Supplementary Note: Sequential Changes to a Nanobody Directed at the Chemotaxis Protein CheW

The target was the chemotaxis protein CheW from the Bacteroidota/Chlorobiota group, and the binder was a nanobody. Residues of each are numbered sequentially along the chain shown.

Target sequence: MEEVVKSSILMNQEGEKSEMMQLVTFELAGEIFGIDILKVQEISPMTKITRVPNAPHYVEGVINLRGKVIPVVDLRKILNLDLKGYDANTRIIVLHIEGKVIGILVDKMSEVIWVNKNSIETNPTQTDSKVSEGYIVGVVNLEDRLVILLDLYKVFNIQAEQKN

Starting nanobody, the first parent sequence: QVQLQESGGGLVQAGGSLRLSCAASGYTDGILGMGWYRQAPGKEREFVAAISSRGTTEYADSVKGRFTISRDNAKNTVYLQMNSLKPEDTAVYYCAALTYLNLLDYYWGQGTQVTVSS

Predicted structure:
């Protein structure tokens, strides 16, 4: 718990303090979404998901990630997008947000991009996405595509800790 | 493990140009993106430019229009073309790489000094 940990944290915290952030982008139902890399623990290929009885309908089940049981949710069901079966491109993005570890199924990883926070359009009227505005932080307009930045707190109904 | 080696730094007069290179070696198949950061004495390290695995670029506002990031077809080397250099561009320039293996940590190069004189 010494110098090595601080070195790793410094790189990601440098992104938090700057005008820049990094987005993990992925495809879902033909659209490109982004999430803050600081909320991402790891990206896993598809593995066997164990169904959990009586779980909410958007919960696909659980996976065993190195001895830890992690719920995996179908983001398509949360966002009311058309459903799709799994294939070789399917990935599980493992999130860590407010002490919770949650896996989300995505159709395909795209890329990790650096984004100027000031370039995020927070009142988008130009998206054709069927995703509710309540789940969207904003959009990033790349030259050849639009990235929809998700509000993970709203998506998972998680209350952020408030600090004055 | 990924190793990064910067080169191309030096002393240049204001208005001049330099081209930095960063060669990646080791486990390069997992690289998601590469970028440049810089640190002037007494200041925090700041973002300069980045290029994703698909070629998507982004720049800090202070360098837009003057600096261009690119990579070769092998995707193991990135370049930073720095034109119209100003004294405030003086810093140690660090190459950084983000990999699938550890999204919380960047790999860093050792840095190359760029000094822009009046």
């Amino acid at each position: 718990m010494e110098e090595v940990v601080k070195s790793s944290i410094l790189m990601n915290q440098e992104g938090e303090k700057s005008e820049m952030m990094q987005l993990v982008t992925f495809e879902l139902a033909g659209e490109i979404f982004g999430i803050d890399i600081l909320k991402v623990q790891e990206i896993s290929p598809m593995t066997k998901i164990t169904r959990v009885p009586n779980a909410p309908h958007y919960v696909e089940g659980v996976i065993n990630l190195r001895g830890k049981v992690i719920p995996v949710v179908d983001l398509r069901k949360i966002l009311n997008l058309d459903l799709k079966g799994y294939d070789a491109n399917t990935r599980i993005i493992v999130l860590h947000i407010e002490g919770k570890v949650i896996g989300i199924l995505v159709d395909k990883m795209s890329e990790v991009i650096w984004v100027n926070k000031n370039s995020i359009e927070t009142n988008p009227t130009q998206t054709d996405s069927k995703v509710s505005e309540g789940y969207i932080v904003g959009v990033v307009n790349l030259e050849d595509r639009l990235v929809i930045l998700l509000d993970l707190y709203k998506v998972f109904n998680i209350q952020a800790e408030q600090k004055n | 493990q990924v190793q990064l080696q910067e080169s191309g730094g030096g002393l240049v007069q204001a208005g001049g140009s330099l081209r930095l290179s960063c060669a990646a070696s080791g486990y390069t198949d997992g690289i998601l993106g590469m970028g440049w950061y810089r640190q002037a004495p007494g200041k925090e390290r700041e973002f300069v430019a980045a290029i994703s695995s698909r070629g998507t670029t982004e720049y800090a506002d202070s360098v837009k229009g003057r600096f261009t990031i690119s990579r070769d077809n092998a995707k193991n080397t990135v370049y930073l073309q720095m034109n119209s250099l100003k004294p405030e561009d003086t810093a140690v320039y660090y190459c950084a790489a983000l990999t699938y293996l550890n999204l919380l940590d960047y790999y860093w190069g050792q840095g190359t000094q760029v000094t822009v004189s009046s």

All structures described here, and every gain, loss or neutral result, are computed estimates rather than measurements.

Round 1. The change was Y100W, in CDR3 of the binder. It was far inferior to the parent sequence by the score, and the parent was kept. Tyr100 had packed against Ile43 of the target. With Trp100 the model gave no binding arrangement reliable enough to read contacts from. Both side chains are aromatic, so the larger size of tryptophan may have been the difficulty, though this is only an inference.

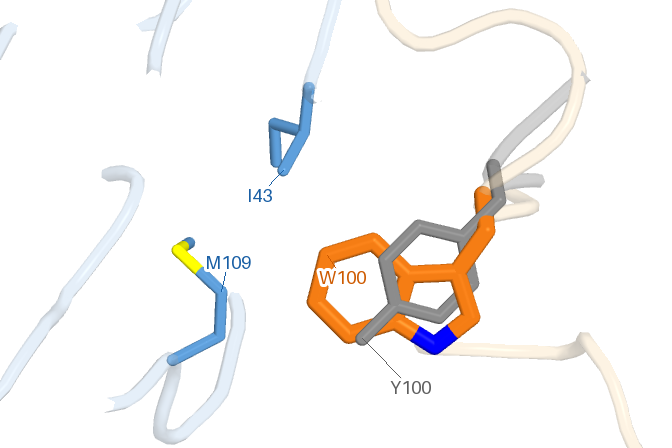
Close-up of Y100W, with the old side chain in gray, the new one in orange and target residues Ile43 and Met109 in blue. Dashes in these pictures mark polar contacts in a single prediction; the discussion ignores those that don't recur across predictions.

Round 2. Two changes were made together: T56S in CDR2 and Y106E in CDR3. The double variant was a much poorer predicted binder, and neither change was carried forward. In the parent sequence, Thr56 hydrogen-bonded to target Glu111 and Arg145 and packed on Ile113 and Leu142. Tyr106 packed on target Met11 and Trp114 and hydrogen-bonded to Gln22. No trustworthy contacts were modelled for either replacement. Exchanging an aromatic ring for a charged group beside Met11 and Trp114 probably suited that surface badly, but the pair was not separated, so the loss cannot be assigned to one change.

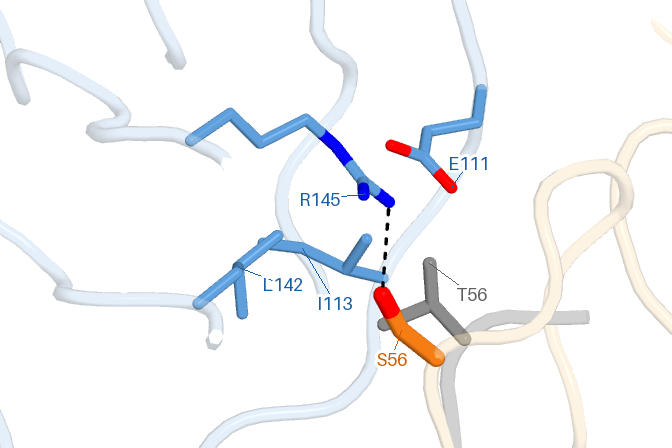
Close-up of T56S, with target residues Glu111, Ile113, Leu142 and Arg145.

Round 3. A97E, Y106L and Y107L, all in CDR3, were introduced together. The combination was predicted to be highly damaging, and the parent sequence stayed as it was. Of the three original residues, only Tyr106 had steady contacts with the target: packing on Met11 and Trp114, and a hydrogen bond to Gln22. Leucine is hydrophobic but cannot form a side-chain hydrogen bond, which may have been part of the problem. Ala97 and Tyr107 had no steady target contact, so the contacts do not show what their replacement cost. The new interface could not be read with confidence.

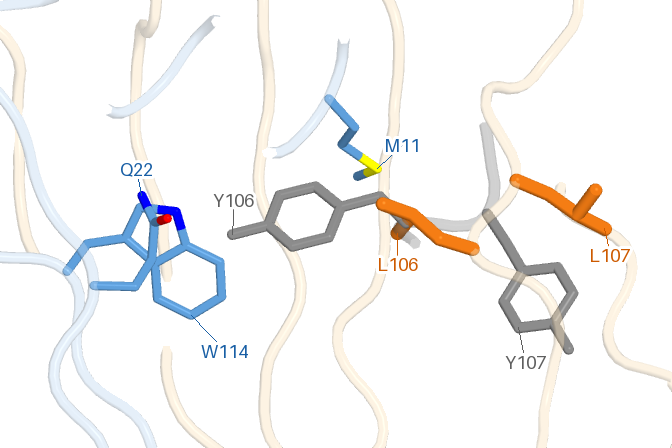
Close-up of Y106L and Y107L laid onto the earlier design's pose, with target residues Met11, Gln22 and Trp114.

Round 4. The change was S52H, in CDR2. By the score it was far inferior, and Ser52 was retained. This small serine had both hydrogen-bonded to and packed on target Glu111. Histidine can also hydrogen-bond, so its greater bulk is the likelier obstacle. The model offered no dependable placement for His52 that would test this.

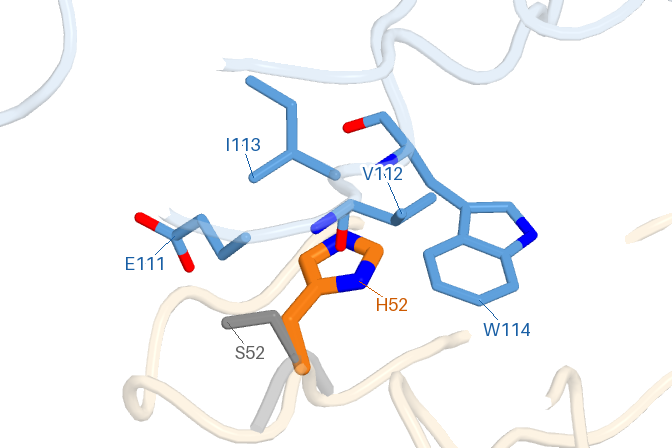
Close-up of S52H laid onto the earlier design's pose, with target residues Glu111, Val112, Ile113 and Trp114.

Round 5. Three changes were combined: G33Y in CDR1, S52G in CDR2 and L98M in CDR3. Together they were expected to reduce affinity strongly, and all three were dropped. Gly33 had made only marginal contact with target Trp114. Ser52 had hydrogen-bonded to and packed on Glu111, while Leu98 had packed on Ile37, Val112 and Trp114. Glycine has no side chain with which to replace the serine's hydrogen bond, a plausible contribution to the loss. The shares of the three changes remain unknown, as no reliable new contacts were obtained.

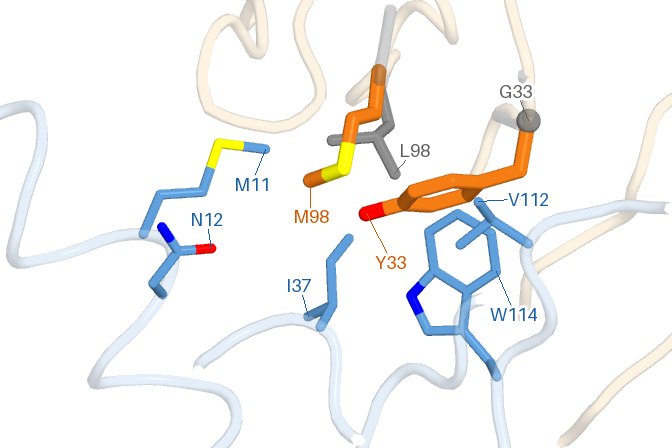
Close-up of L98M and G33Y laid onto the earlier design's pose, with target residues Met11, Asn12, Ile37, Val112 and Trp114.

Round 6. L32I in CDR1 was paired with R54I in CDR2. The pair was a far poorer predicted binder than the parent sequence, which remained in place. Leu32 had packed on target Val112. Arg54 had hydrogen-bonded to Ser110 and packed on Glu111, although it also lay near Arg145, which carries the same charge. Isoleucine at position 54 cannot make the hydrogen bond, and this may have contributed. The round did not isolate that effect from the change at position 32, and the predicted complex was too uncertain to show new contacts.

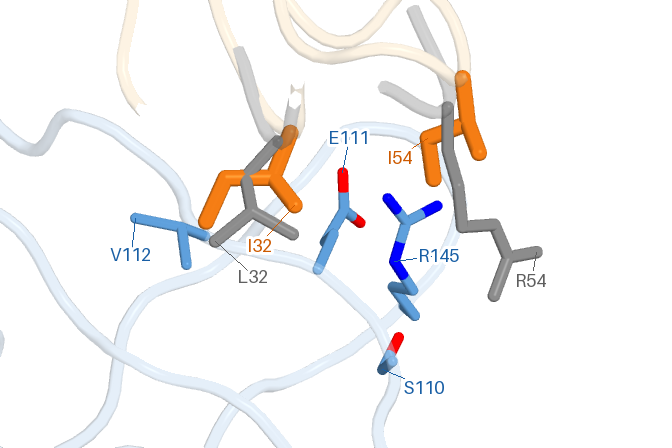
Close-up of R54I and L32I laid onto the earlier design's pose, with target residues Ser110, Glu111, Val112 and Arg145.

Round 7. The change was S52Q, again in CDR2. It was predicted to be severely damaging, and serine was kept. Glutamine is polar and can hydrogen-bond, yet no dependable contact with target Glu111 was modelled in place of those made by Ser52. As with histidine, the longer side chain may have been too large for this position.

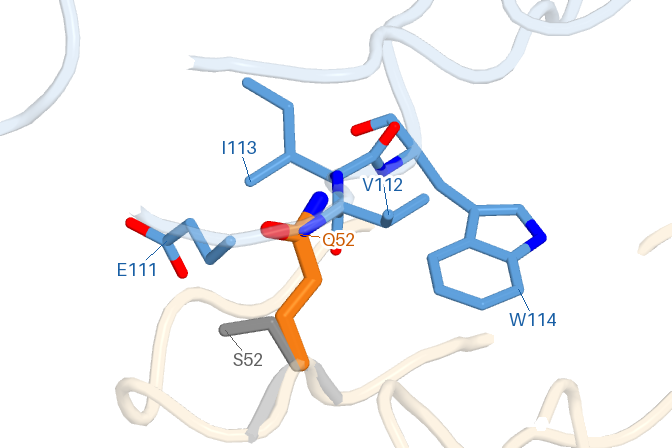
Close-up of S52Q laid onto the earlier design's pose, with target residues Glu111, Val112, Ile113 and Trp114.

Round 8. R54G in CDR2 and Y106D in CDR3 were made together. This variant was much inferior by the score, so the parent sequence was unchanged. The change at position 54 removed a side chain that had hydrogen-bonded to target Ser110 and packed on Glu111. The one at position 106 removed the ring that had packed on Met11 and Trp114 and hydrogen-bonded to Gln22. A short, charged aspartate is probably a poor substitute for that ring, but the two losses were not tested apart, and no firm new contacts could be assigned.

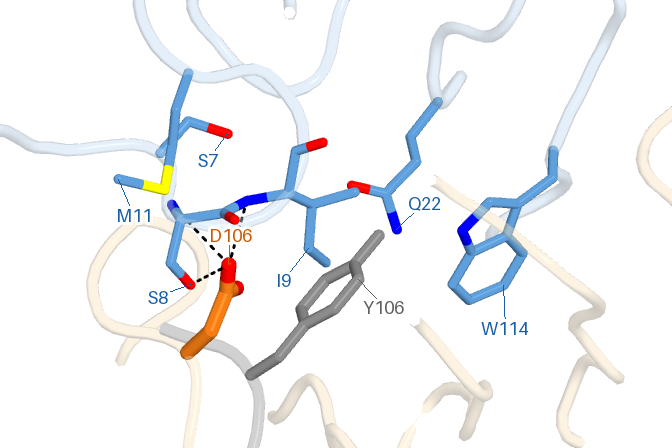
Close-up of Y106D, with target residues Ser7, Ser8, Ile9, Met11, Gln22 and Trp114.

Round 9. G33Y in CDR1 was combined with S53A in CDR2. The result was expected to reduce affinity greatly, and neither change was adopted. Both original residues lay at the margin of the interface, Gly33 near target Trp114 and Ser53 near Glu111. Tyrosine is far larger than glycine, so crowding at position 33 is possible. The original contacts were too slight to account for so large a loss, and the modelled complex was not reliable enough to explain it.

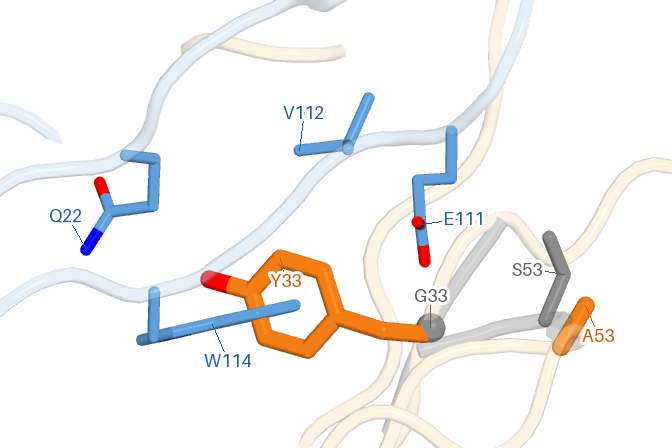
Close-up of G33Y and S53A laid onto the earlier design's pose, with target residues Gln22, Glu111, Val112 and Trp114.

Round 10. The change was E58I, in CDR2. It was a poorer predicted binder, by a plain margin rather than a large one, and Glu58 was kept. In the parent sequence Glu58 had packed on target Met20 and Trp114. A hydrophobic isoleucine might seem compatible with those neighbors, so the recorded contacts do not explain the loss. No settled position for Ile58 was available to clarify it.

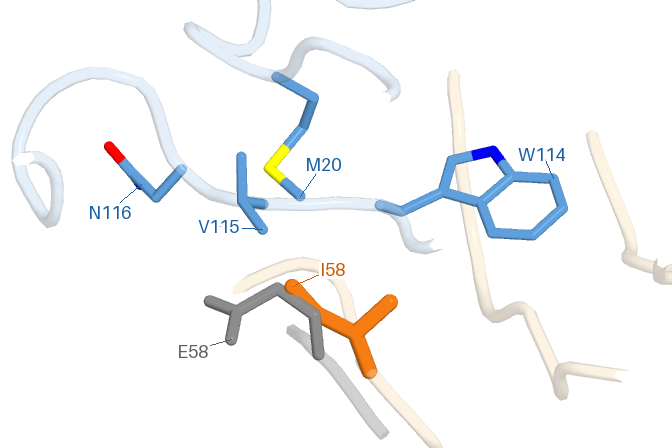
Close-up of E58I, with target residues Met20, Trp114, Val115 and Asn116.

Round 11. The change was D105Y, in CDR3. It was predicted to be strongly damaging, leaving the parent sequence as before. Asp105 had packed on target Ser8. Replacing this compact, acidic residue with a bulky aromatic one may have disturbed the fit there, but the model did not resolve a credible new interface.

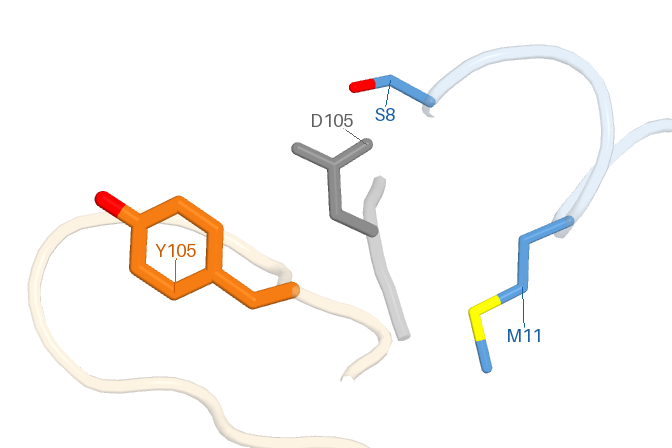
Close-up of D105Y laid onto the earlier design's pose, with target residues Ser8 and Met11.

Round 12. The change was Y100R, in CDR3. By the score this variant was far inferior, and Tyr100 remained. The tyrosine had packed on target Ile43. Arginine exchanges an aromatic ring for a flexible, positively charged chain, which may be less suited to a hydrophobic neighbor. Its contacts could not be modelled with confidence.

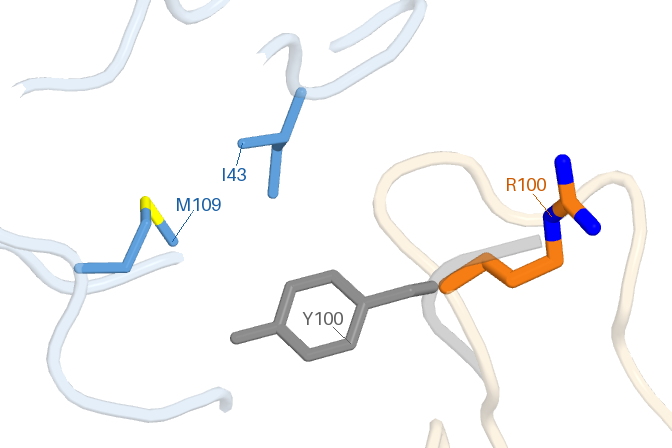
Close-up of Y100R laid onto the earlier design's pose, with target residues Ile43 and Met109.

Round 13. R54L in CDR2 and A96M in CDR3 were introduced together. The pair was superior by the score, by a plain margin, and became the new parent sequence. Leu54 kept the packing on target Glu111 but gave up the hydrogen bond to Ser110. Met96 packed on Trp114, where Ala96 had made no steady contact. This added hydrophobic contact may have helped, although the changes were not separated. The gain came despite losing the hydrogen bond from Tyr37 to Trp114 and the packing of Leu103 on Ile43, and despite binder Glu44 now lying near the like-charged target Glu14.

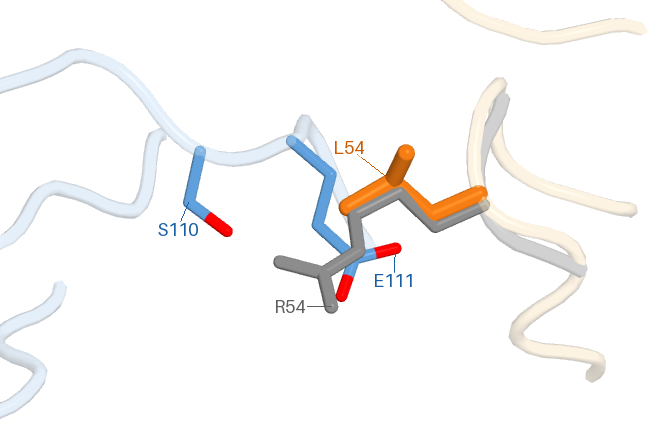
Close-up of R54L, with target residues Ser110 and Glu111.

Round 14. The change was T56Y, in CDR2, made in the parent sequence carrying Leu54 and Met96. It was predicted to be damaging, plainly but not drastically, and Thr56 was retained. Tyr56 packed on target Ile113 and Leu142 but lacked the threonine's hydrogen bonds to Glu111 and Arg145. Losing those polar links may have outweighed the added packing. Other contacts actually increased: Tyr37 hydrogen-bonded to Trp114, the backbone of residue 54 hydrogen-bonded to Glu111, and Leu103 packed on Ile43. More contacts therefore did not mean a better prediction.

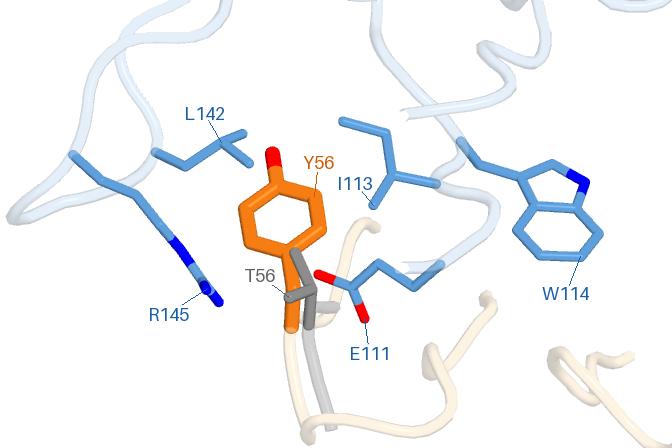
Close-up of T56Y, with target residues Glu111, Ile113, Trp114, Leu142 and Arg145.

Round 15. S52R and L54Y, both in CDR2, were made together. The double variant was a far poorer predicted binder, and the parent sequence kept Ser52 and Leu54. Ser52 had hydrogen-bonded to and packed on target Glu111, and Leu54 had packed on the same residue. Arginine's opposite charge might have favored Glu111, but two much larger side chains may have crowded this area. No reliable contacts emerged, and the individual effects remain unresolved.

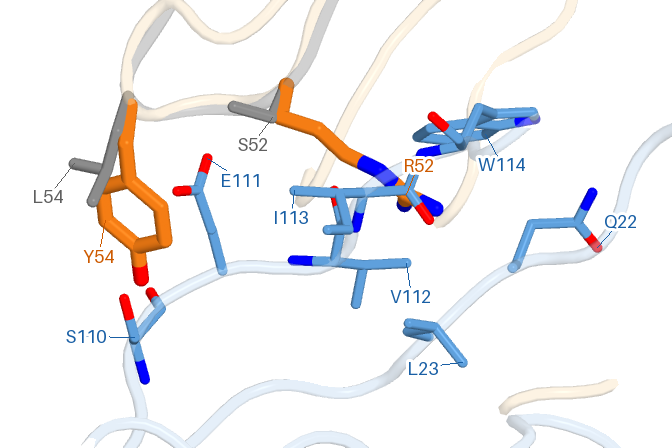
Close-up of S52R and L54Y laid onto the earlier design's pose, with target residues Gln22, Leu23, Ser110, Glu111, Val112, Ile113 and Trp114.

Round 16. The change was L54R, in CDR2, which restored the original arginine while Met96 stayed. It was expected to enhance affinity, by a plain margin, and was carried forward. Arg54 packed on target Glu111, as leucine had, and also hydrogen-bonded to Ser110. That extra polar link is a likely reason for the gain, which here belongs to a single change. Ser52 lost its packing on Glu111, but this did not prevent the improvement.

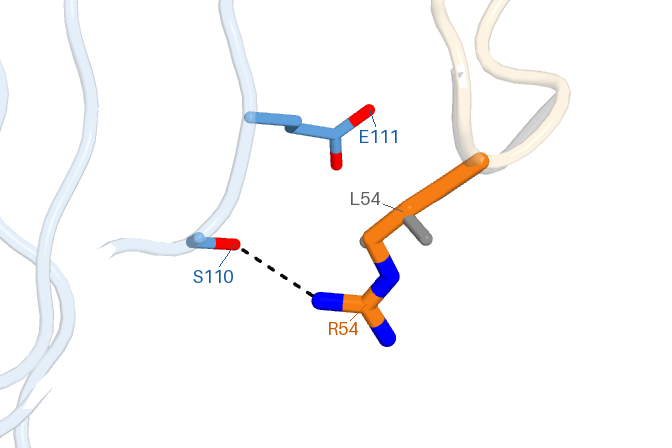
Close-up of L54R, with target residues Ser110 and Glu111.

Round 17. Three changes were combined: T56Y in CDR2, with L98Q and Y100E in CDR3. The combination was predicted to be advantageous, again by a plain margin, and replaced the parent sequence. Tyr56 packed on target Ile113 and Leu142 without threonine's hydrogen bonds to Glu111 and Arg145. Gln98 hydrogen-bonded to Gln22 and kept packing on Val112, but lost Ile37 and Trp114. Glu100 formed a salt bridge with Arg91 and packed on Met109, whereas Tyr100 had only grazed Ile43. This pairing of opposite charges may have helped. The binder also shifted on the target: Leu32 gained packing on Glu111 and a backbone-to-backbone hydrogen bond with Val112, and Ser52 regained packing on Glu111. Phe47 lost Met20, Glu58 lost a hydrogen bond to the backbone of Asn116, and Tyr106 lost one to Trp114. The gain belongs to the set, not to any one change.

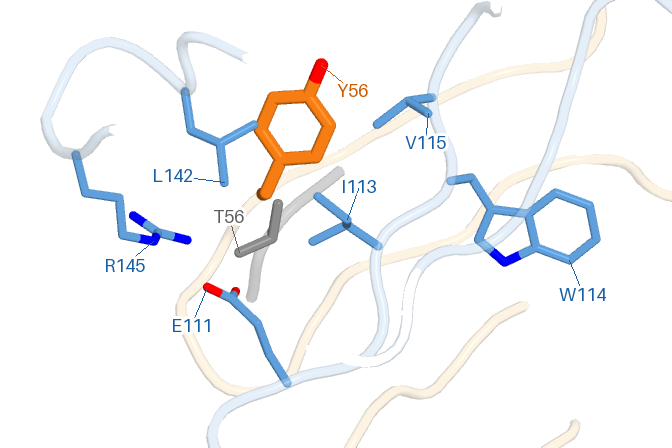
Close-up of T56Y, with target residues Glu111, Ile113, Trp114, Val115, Leu142 and Arg145.

The best design overall was the product of round 17. It differed from the starting nanobody by T56Y, A96M, L98Q and Y100E, and was far superior to it by the score.

Final nanobody: QVQLQESGGGLVQAGGSLRLSCAASGYTDGILGMGWYRQAPGKEREFVAAISSRGYTEYADSVKGRFTISRDNAKNTVYLQMNSLKPEDTAVYYCMAQTELNLLDYYWGQGTQVTVSS

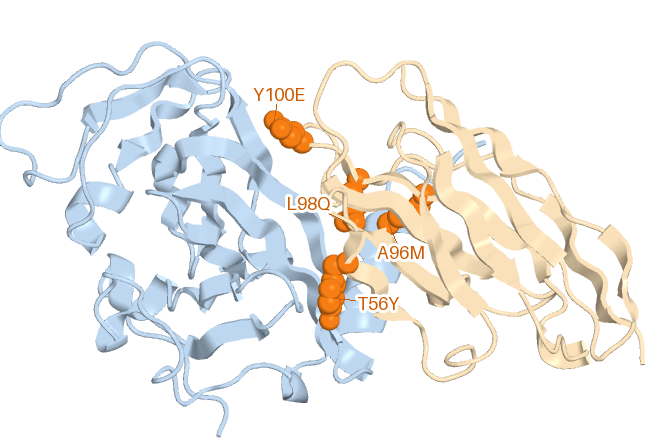
The whole final complex, with the target in pale blue, the binder in pale orange and the side chains that differ from the start as orange spheres.

What the predictions favor against this target is a binder that joins hydrophobic packing to well-placed polar contacts. At position 52 they favor serine, small and able to hydrogen-bond to target Glu111. Histidine and glutamine each failed there alone, and glycine and arginine failed in combinations. At position 54 arginine is preferred to leucine when Met96 is present, with a hydrogen bond to Ser110 and packing on Glu111.

Position 106 appears to need tyrosine, whose ring packs on Met11 and whose side chain hydrogen-bonds to Gln22. Glutamate, leucine and aspartate all accompanied large losses, though always alongside other changes. At position 100, tryptophan and arginine are best avoided, while glutamate can pair with target Arg91 in the final arrangement. Glutamine at 98 and tyrosine at 56 also belong to that successful set, but their separate value is unproven, and Tyr56 was unfavorable in an earlier parent sequence. Methionine at 96 is promising for packing on Trp114, with the same reservation about its separate effect.

The predictions also favor keeping Glu58 and Asp105, and they advise caution with tyrosine at position 33, which appeared only in losing combinations. Leu32, Phe47 and Ala50 supply further packing around Val112 and Trp114. The broader lesson is to match charge and size at each position, and to retest a change when its surroundings have altered.